Reading a minibinder interface on MSS4, swap by swap

A phenylalanine, set in a short helix beside a methionine and an aspartate, was the landmark of this binding site. It belonged to our target, the guanine nucleotide exchange factor MSS4 from Pancrustacea, and facing it was a minibinder of 94 residues. Every structure and outcome here came from computer prediction, and none was measured at the bench.

The target sequence was: MLDTSSVVSEGQNKSVVKCPHCDSQILSPQSATLLSQAHPLPTPTQPKEQQSPITEDLGEWWVVDDMFTFDNIGFSHTVGTTKYLVCADCERGPLGWHDNTSKKSYVALARVKHV

The starting binder was: NHNNEKKDVKILIRIIITYIIVLDKYLKGKVSEEDVRKAKLAGIRQISRDVSLKSSKARMAKRVLMEVFASDLTEKDPKKDIEKLKKLAKKLLQ

Predicted structure:
Amino acid sequence: MLDTSSVVSEGQNKSVVKCPHCDSQILSPQSATLLSQAHPLPTPTQPKEQQSPITEDLGEWWVVDDMFTFDNIGFSHTVGTTKYLVCADCERGPLGWHDNTSKKSYVALARVKHV
Amino acid sequence: NHNNEKKDVKILIRIIITYIIVLDKYLKGKVSEEDVRKAKLAGIRQISRDVSLKSSKARMAKRVLMEVFASDLTEKDPKKDIEKLKKLAKKLLQ
Repeated sequence: MLDTSSVVSEGQNKSVVKCPHCDSQILSPQSATLLSQAHPLPTPTQPKEQQSPITEDLGEWWVVDDMFTFDNIGFSHTVGTTKYLVCADCERGPLGWHDNTSKKSYVALARVKHV
Repeated sequence: NHNNEKKDVKILIRIIITYIIVLDKYLKGKVSEEDVRKAKLAGIRQISRDVSLKSSKARMAKRVLMEVFASDLTEKDPKKDIEKLKKLAKKLLQ
């Protein structure tokens, strides 16, 4: 279980944020703001033959206001008003979601490593 | 710093031209959406690994390229991205 207080300083990510699968750097320290808000995110493994994606509700996000801030993030195709974030190196995810309206991105604390 | 800028510009121009070629082929029906997606990810990886971002030209280029690579083919006419990339290339070569 992640101890959120150990990875936050003054509302921002204290440490580097990395892909949990290949260790690629996603965010530098102090580049994103913590948001506590429930939002669904598809689970990392989706059966090929499933009609609907399986999602889980996650409650803590690193908010990134400007996509320039990212180091190694890619964006999926659009679903509704949302794109999903993937690691640019290993292509695994979703690590978070992007709101096409606000242009903000949300990286799930539960889906990344903090170093 | 002058040497870092020259190296960054060379790499960035190559990224830009490669992606323009992929988008042109896509518009002609010669490559798939998956090919475009892979090209975007390859460009993002190259910026992260090879571009120092020590000059204002390099940082401006990353900002434009990230915006282009985040766009979805269903949302935006690829011709608009091609024009944006041509403008970027001109700025980098000034």

In the starting model, the binder's third helix met that landmark, Phe68. Binder Arg59, Lys62 and Arg63 gathered around it, while binder Met66 and Ala70 touched target Met67. From the second helix, binder Leu41, Ile44 and Arg45 surrounded target Ala88, and binder Arg37 and Arg49 formed salt bridges with target Glu91 and Asp89, respectively. Farther along, binder Asp72 and Glu75 reached the target loop carrying Thr78.

Each candidate was made from, and compared with, the best design so far, which I'll call the template. All swaps were in the binder.

With Arg63→Glu, predicted binding weakened sharply. The arginine had formed a salt bridge with target Asp66 and leaned against Phe68, whereas the glutamate version could not be placed on the target with confidence. The swap put one negative charge opposite another, so repulsion was a likely cause. The starting design remained the template.

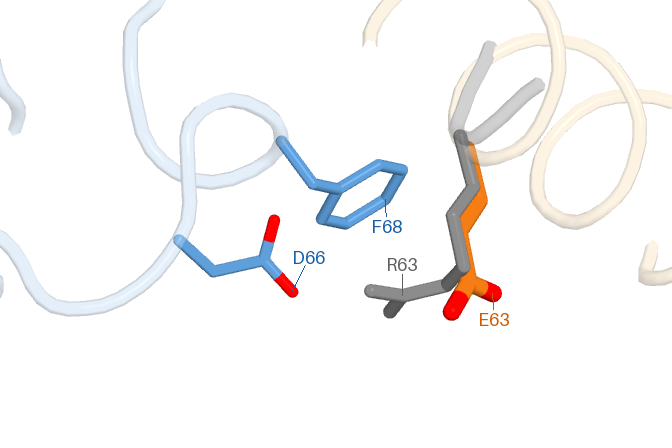
Arg63→Glu is shown near target Asp66 and Phe68, with the old side chain in gray, the new one in orange and the target's residues in blue. Throughout, dashed lines are the polar contacts of just the one model drawn; the description keeps to bonds found in a majority of the models.

Together, Arg45→Ile, Arg49→Asn, Ala70→Val and Asp72→His made the design bind far worse in the prediction. Both arginines had engaged target Asp89, and Arg45 had also hydrogen-bonded to the backbone of target Ala88. Binder Ala70 had rested against target Met67 and Phe75, and binder Asp72 against target His77 and Thr78. No reliable arrangement emerged afterward. Removing positive charge beside an acidic loop may have hurt, but no single swap could be blamed, and the set was dropped.

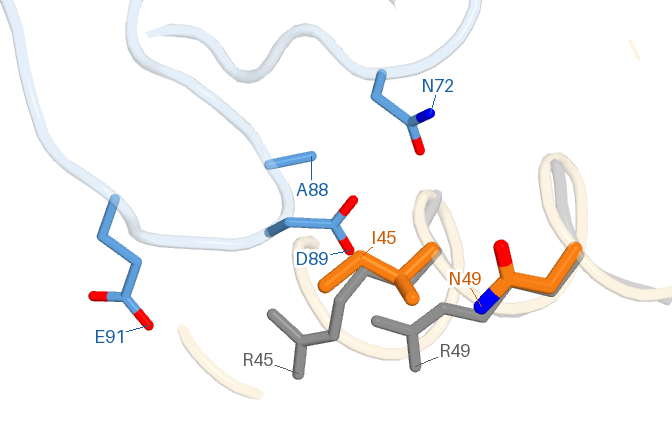
Arg45→Ile and Arg49→Asn are shown near target Ala88, Asp89 and Glu91, with the candidate laid onto the earlier design's pose.

When Leu41→Phe was made, modelled binding stayed about where it was. From the second helix, leucine had touched target Ala88 and Glu91. The larger ring kept those neighbors and also reached target Gly74 and Val86. There was apparently room for an aromatic side chain, but the added contact brought no clear benefit, so the template kept leucine.

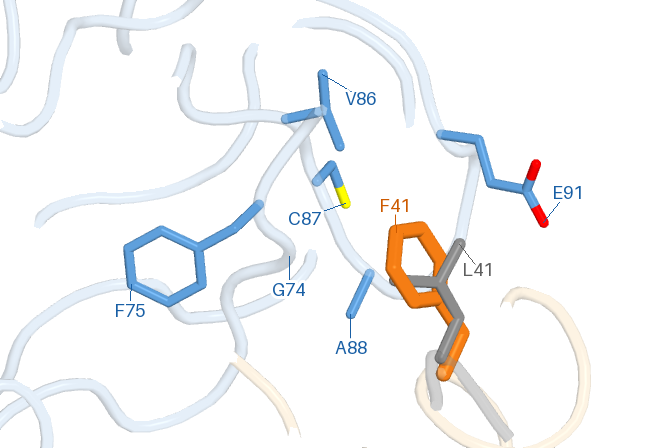
Leu41→Phe is shown with target Gly74, Val86, Ala88 and Glu91.

The computed outcome of Arg37→Ala, Met66→Arg, Ala70→Leu and Glu75→Leu was a large loss of binding. Binder Arg37 and Glu75 had made salt bridges to target Glu91 and Lys83, while binder Met66 and Ala70 had sat against target Met67. The candidate had no trustworthy position on the target and was set aside. Lost charge pairs, a new charge beside a nonpolar patch and crowding at position 70 were all plausible causes that could not be separated.

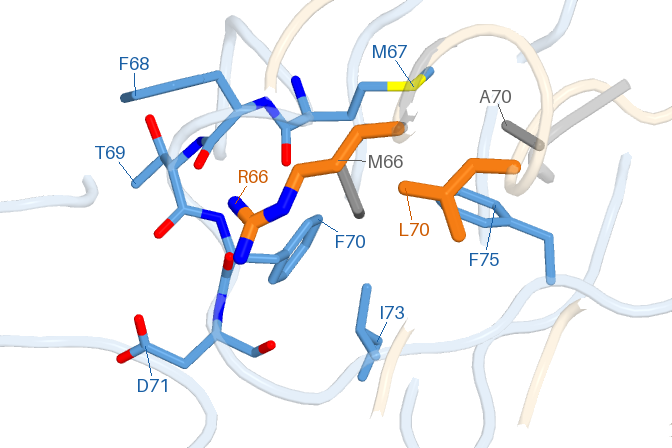
Ala70→Leu and Met66→Arg are shown with target Met67, Phe68, Ile73 and Phe75.

Our model suggested that Asp72→Asn hindered recognition of the target. In the binder loop after the third helix, aspartate had lain against target His77 and Thr78. Asparagine instead hydrogen-bonded to target Thr78 and Lys83. Elsewhere, binder Ala70 lost touch with target Met67, binder Glu75 lost its hydrogen bond to target Thr78, and binder Arg45 traded packing against target Asp89 for a salt bridge with Glu91. The new bonds may have come at the expense of the wider fit, and aspartate stayed.

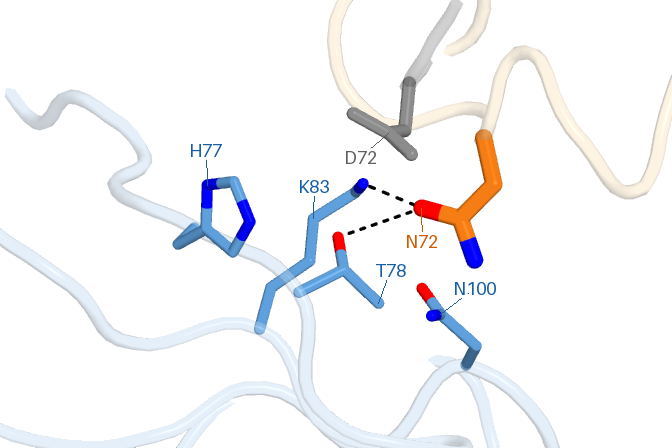
Asp72→Asn is shown with target His77, Thr78, Lys83 and Asn100.

With Ile44→Val, Ser48→Arg, Ser56→Pro and Lys62→Tyr, predicted binding fell steeply. Binder Ile44 had contacted target Ile73 and Ala88, Ser48 had hydrogen-bonded to target Asn72, and Lys62 had bonded to the target backbone. Ser56 had no regular partner. The altered complex was too uncertain to interpret. Bulkier residues at 48 and 62 could have disrupted those hydrogen bonds, but the effects were not isolated, and none of these swaps was kept.

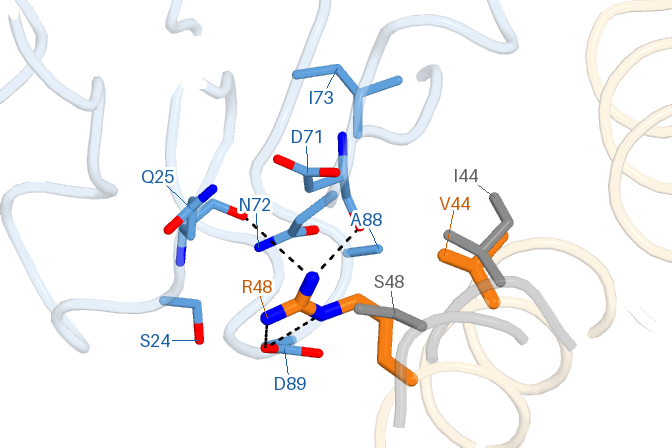
Ser48→Arg and Ile44→Val are shown with target Asp71, Asn72, Ile73 and Ala88.

Lys76→Glu made the design bind the target better, according to the prediction. This position lay in the fourth helix, and neither side chain held a lasting contact with the target. Some way along the chain, binder Ile44 gained a contact with target Asn72. The charge reversal may have acted through the binder's own fold or its overall charge, although the contacts did not establish how. Glu76 became part of the template.

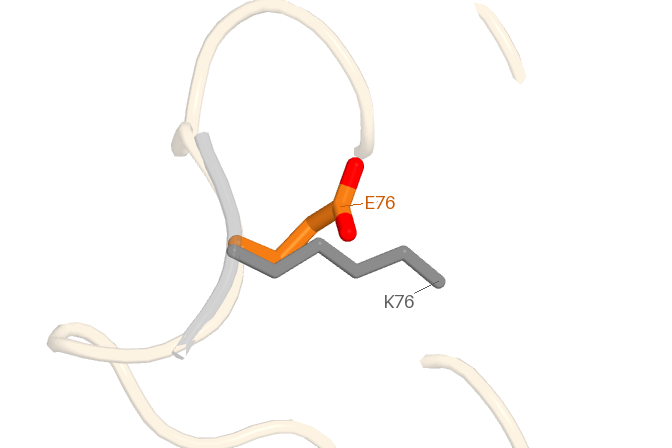
Lys76→Glu is shown, with no target residue close enough to be drawn.

When Ile44→Thr was made in this new template, modelled binding went down. Isoleucine had reached from the second helix to target Asn72, Ile73 and Ala88, and threonine kept only Ala88. Binder Ser48 moved its hydrogen bond from target Asn72 to the backbone of Asp71, and binder Asp72 lost one to the backbone of target Thr78. The smaller, more polar side chain probably filled this spot less well, so isoleucine was retained.

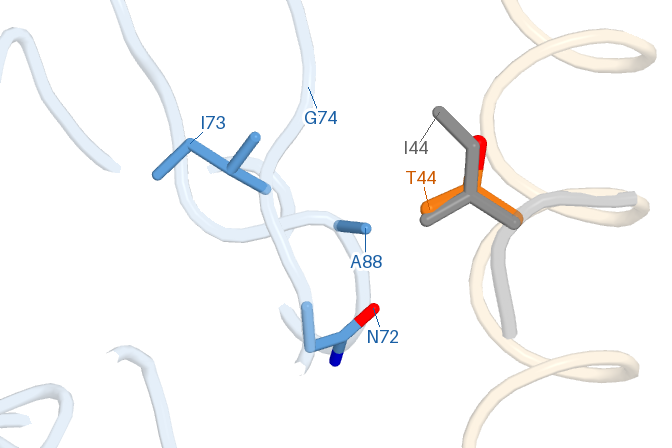
Ile44→Thr is shown with target Asn72, Ile73, Gly74 and Ala88.

The outcome of Thr18→Ile was no real change in predicted binding. The position was in the first helix, where neither threonine nor isoleucine consistently met the target. Extra nonpolar surface there seemed to offer the interface nothing, and the template stayed as it was.

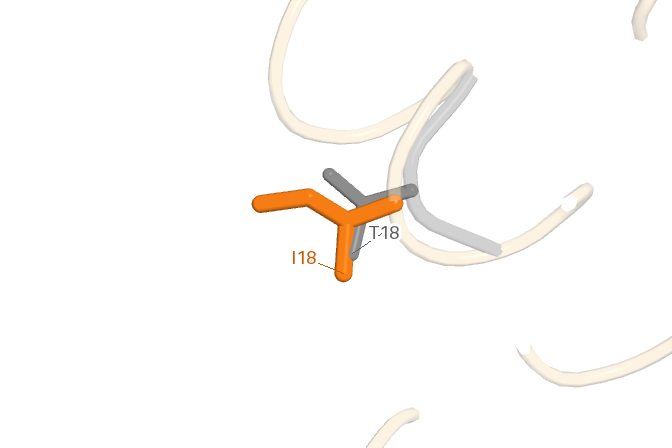
Thr18→Ile is shown, with no target residue near enough to appear.

Our model suggested that Arg63→Val greatly hindered recognition. Valine still touched target Phe68, but it could not replace arginine's salt bridge to Asp66. On the neighboring helix, binder Ile44 lost its contacts with target Asn72, Ile73 and Ala88, although binder Ser48 gained a hydrogen bond to the backbone of target Asp71. Taken with the earlier glutamate, this pointed to a need for positive charge at position 63. The template kept arginine.

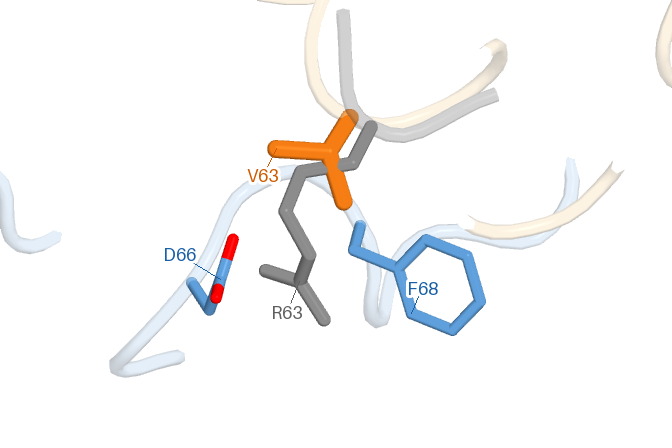
Arg63→Val is shown with target Asp66 and Phe68.

With Lys62→Trp, computed binding became much weaker. This third-helix lysine had lain along target Phe68 while hydrogen-bonding to the backbone of target Phe68 and Phe70. With tryptophan, the model found no dependable placement for the binder. A slender, flexible chain ending in an amino group suits backbone carbonyls, and a broad, rigid ring probably could not reproduce that fit. The swap was discarded.

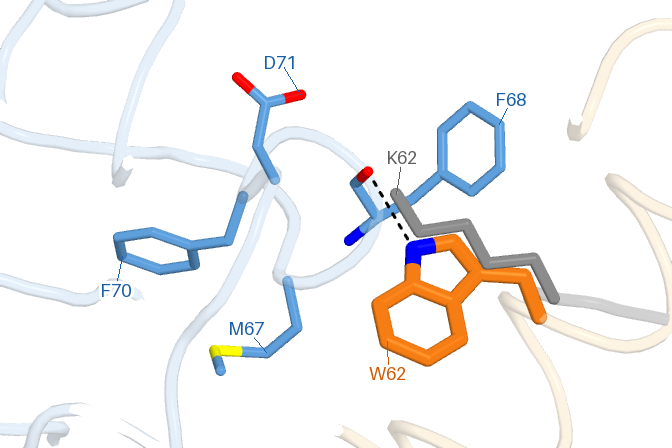
Lys62→Trp is shown with target Met67, Phe68, Phe70 and Asp71.

Leu41→Lys was predicted to make the design bind far worse. Leucine had nestled against target Ala88 and Glu91, whereas the lysine candidate settled into no convincing complex. Although the nearby glutamate offered an opposite charge, partly burying a charged group beside the alanine may have cost more than it returned. Leucine stayed.

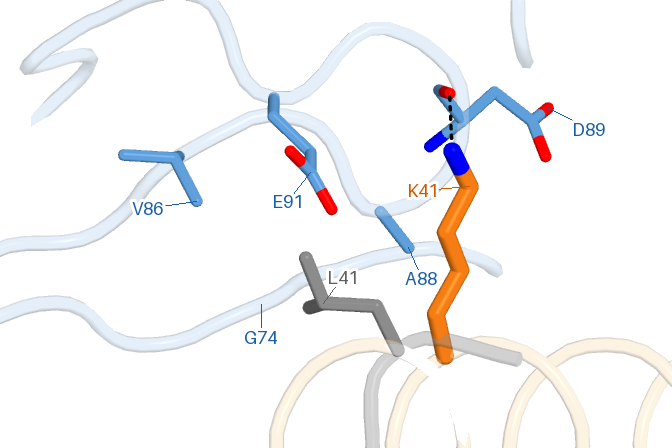
Leu41→Lys is shown with target Val86, Ala88, Asp89 and Glu91.

When Leu41→Arg was made, modelled binding also dropped a long way. Arginine did form a salt bridge with target Glu91, but it gave up leucine's contact with Ala88. Meanwhile, binder Lys38 lost its own bridge to that glutamate, binder Ile44 left target Ala88, and binder Ser48 lost its hydrogen bond to target Asn72. A new charge pair apparently could not make up for the disturbed nonpolar fit, and the template was unchanged.

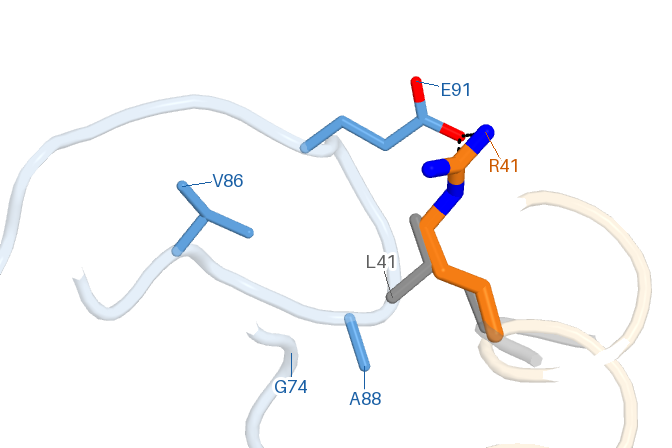
Leu41→Arg is shown with target Gly74, Val86, Ala88 and Glu91.

The outcome of Asp50→Gly, Met60→Leu, Arg63→Lys and Pro78→Val was a predicted gain in binding. Lys63 preserved the salt bridge to target Asp66 but lacked arginine's contact with Phe68. Positions 50, 60 and 78, in the second, third and fourth helices, had no persistent target partner before or after. Binder Asp72 lost contact with target His77, and binder Glu75 lost its hydrogen bond to target Thr78 and its salt bridge to Lys83. These losses did not explain the gain, which may have arisen within the binder's fold. All four swaps entered the template.

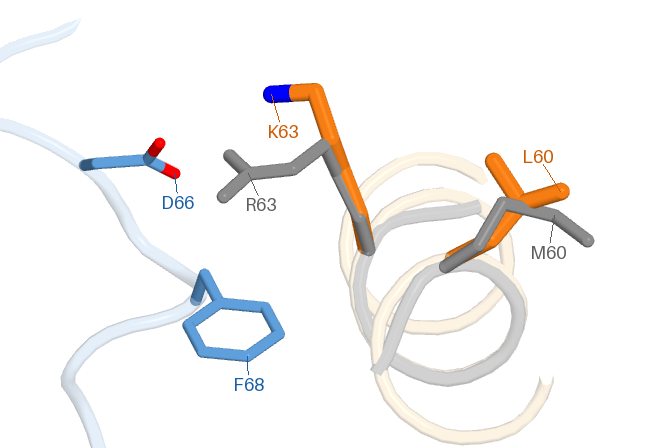
Arg63→Lys and Met60→Leu are shown with target Asp66 and Phe68.

Our model suggested that the reverse swap, Lys63→Arg, did not appreciably affect recognition. Arginine kept the bridge to target Asp66 and restored the contact with Phe68. Either positive residue therefore seemed to serve, which implied that the preceding gain came from somewhere among the other three swaps. Lysine remained in the template.

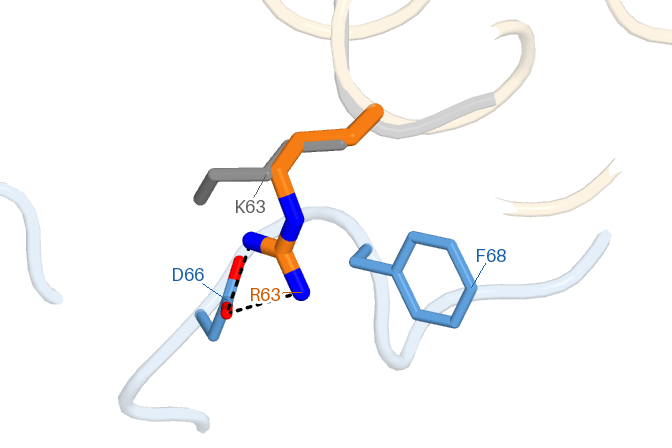
Lys63→Arg is shown with target Asp66 and Phe68.

With Asp24→Ile, predicted binding improved. Neither residue at this first-helix position engaged the target steadily, and the contacts offered no explanation. Isoleucine generally suits the middle of a helix better than aspartate and can pack against neighboring helices, so a steadier binder was one possibility. Ile24 was carried into the template.

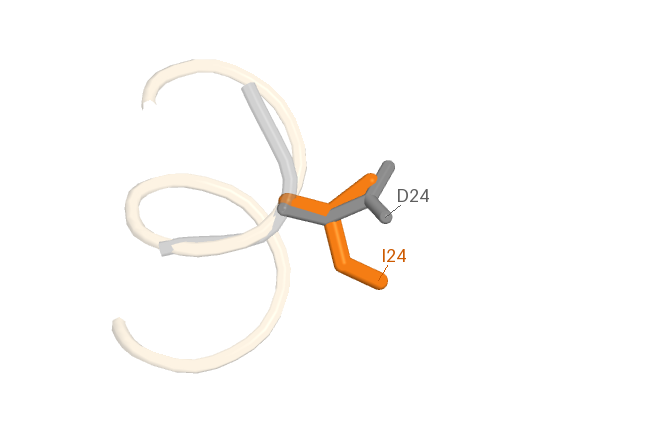
Asp24→Ile is shown, with no target residue within drawing range.

Leu41→Tyr made the design bind worse in the model. Like phenylalanine before it, tyrosine added target Gly74 and Val86 to leucine's contacts with Ala88 and Glu91. Binder Arg45 gained a salt bridge to target Asp89 but no longer rested against Ala88. Because phenylalanine had been tolerated, the polar hydroxyl was a possible culprit, though the two rings were tried in different templates. Leucine was kept.

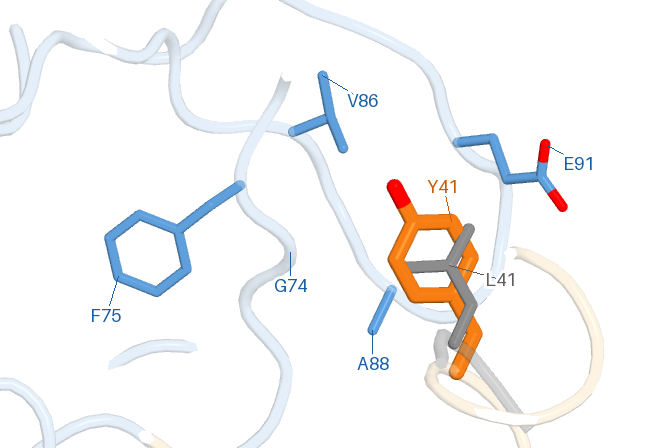
Leu41→Tyr is shown with target Gly74, Val86, Ala88 and Glu91.

The best design overall thus carried Asp24→Ile, Asp50→Gly, Met60→Leu, Arg63→Lys, Lys76→Glu and Pro78→Val. It was predicted to bind far better than the starting design, with a confidently modelled interface.

Its sequence was: NHNNEKKDVKILIRIIITYIIVLIKYLKGKVSEEDVRKAKLAGIRQISRGVSLKSSKARLAKKVLMEVFASDLTEEDVKKDIEKLKKLAKKLLQ

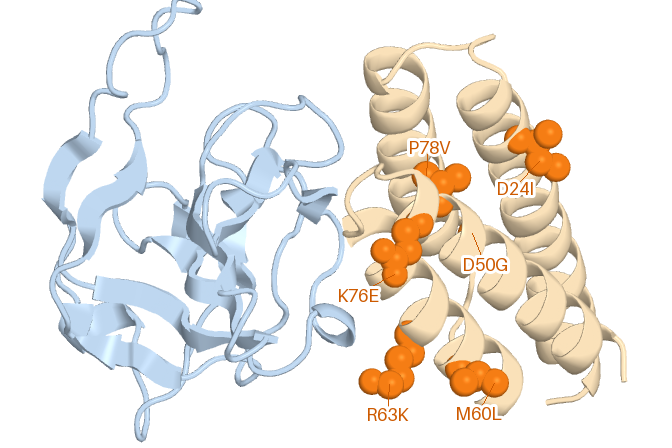
The whole final complex is shown with the target in pale blue, the binder in pale orange and the side chains that differ from the start as orange spheres.

So what did this target want from a binder? On the second helix, the predictions favored nonpolar side chains against target Ala88: leucine or phenylalanine at binder position 41, and isoleucine at 44. On the third helix, they favored lysine at 62, bonded to the target backbone around Phe68, and lysine or arginine at 63, opposite target Asp66. In the following loop, they preferred aspartate to asparagine at 72, beside target Thr78.

The best design also retained Arg37, Arg45 and Arg49 along the target's acidic loop, Ser48 at target Asn72, Arg59 at target Phe68, and Met66 and Ala70 at target Met67, although none of these was tested alone. The predictions argued against a charged residue or tyrosine at 41, threonine at 44, tryptophan at 62 and loss of positive charge at 63. They favored preserving the chemistry of this contact face while refining positions that did not touch the target, which was where the gains appeared to arise.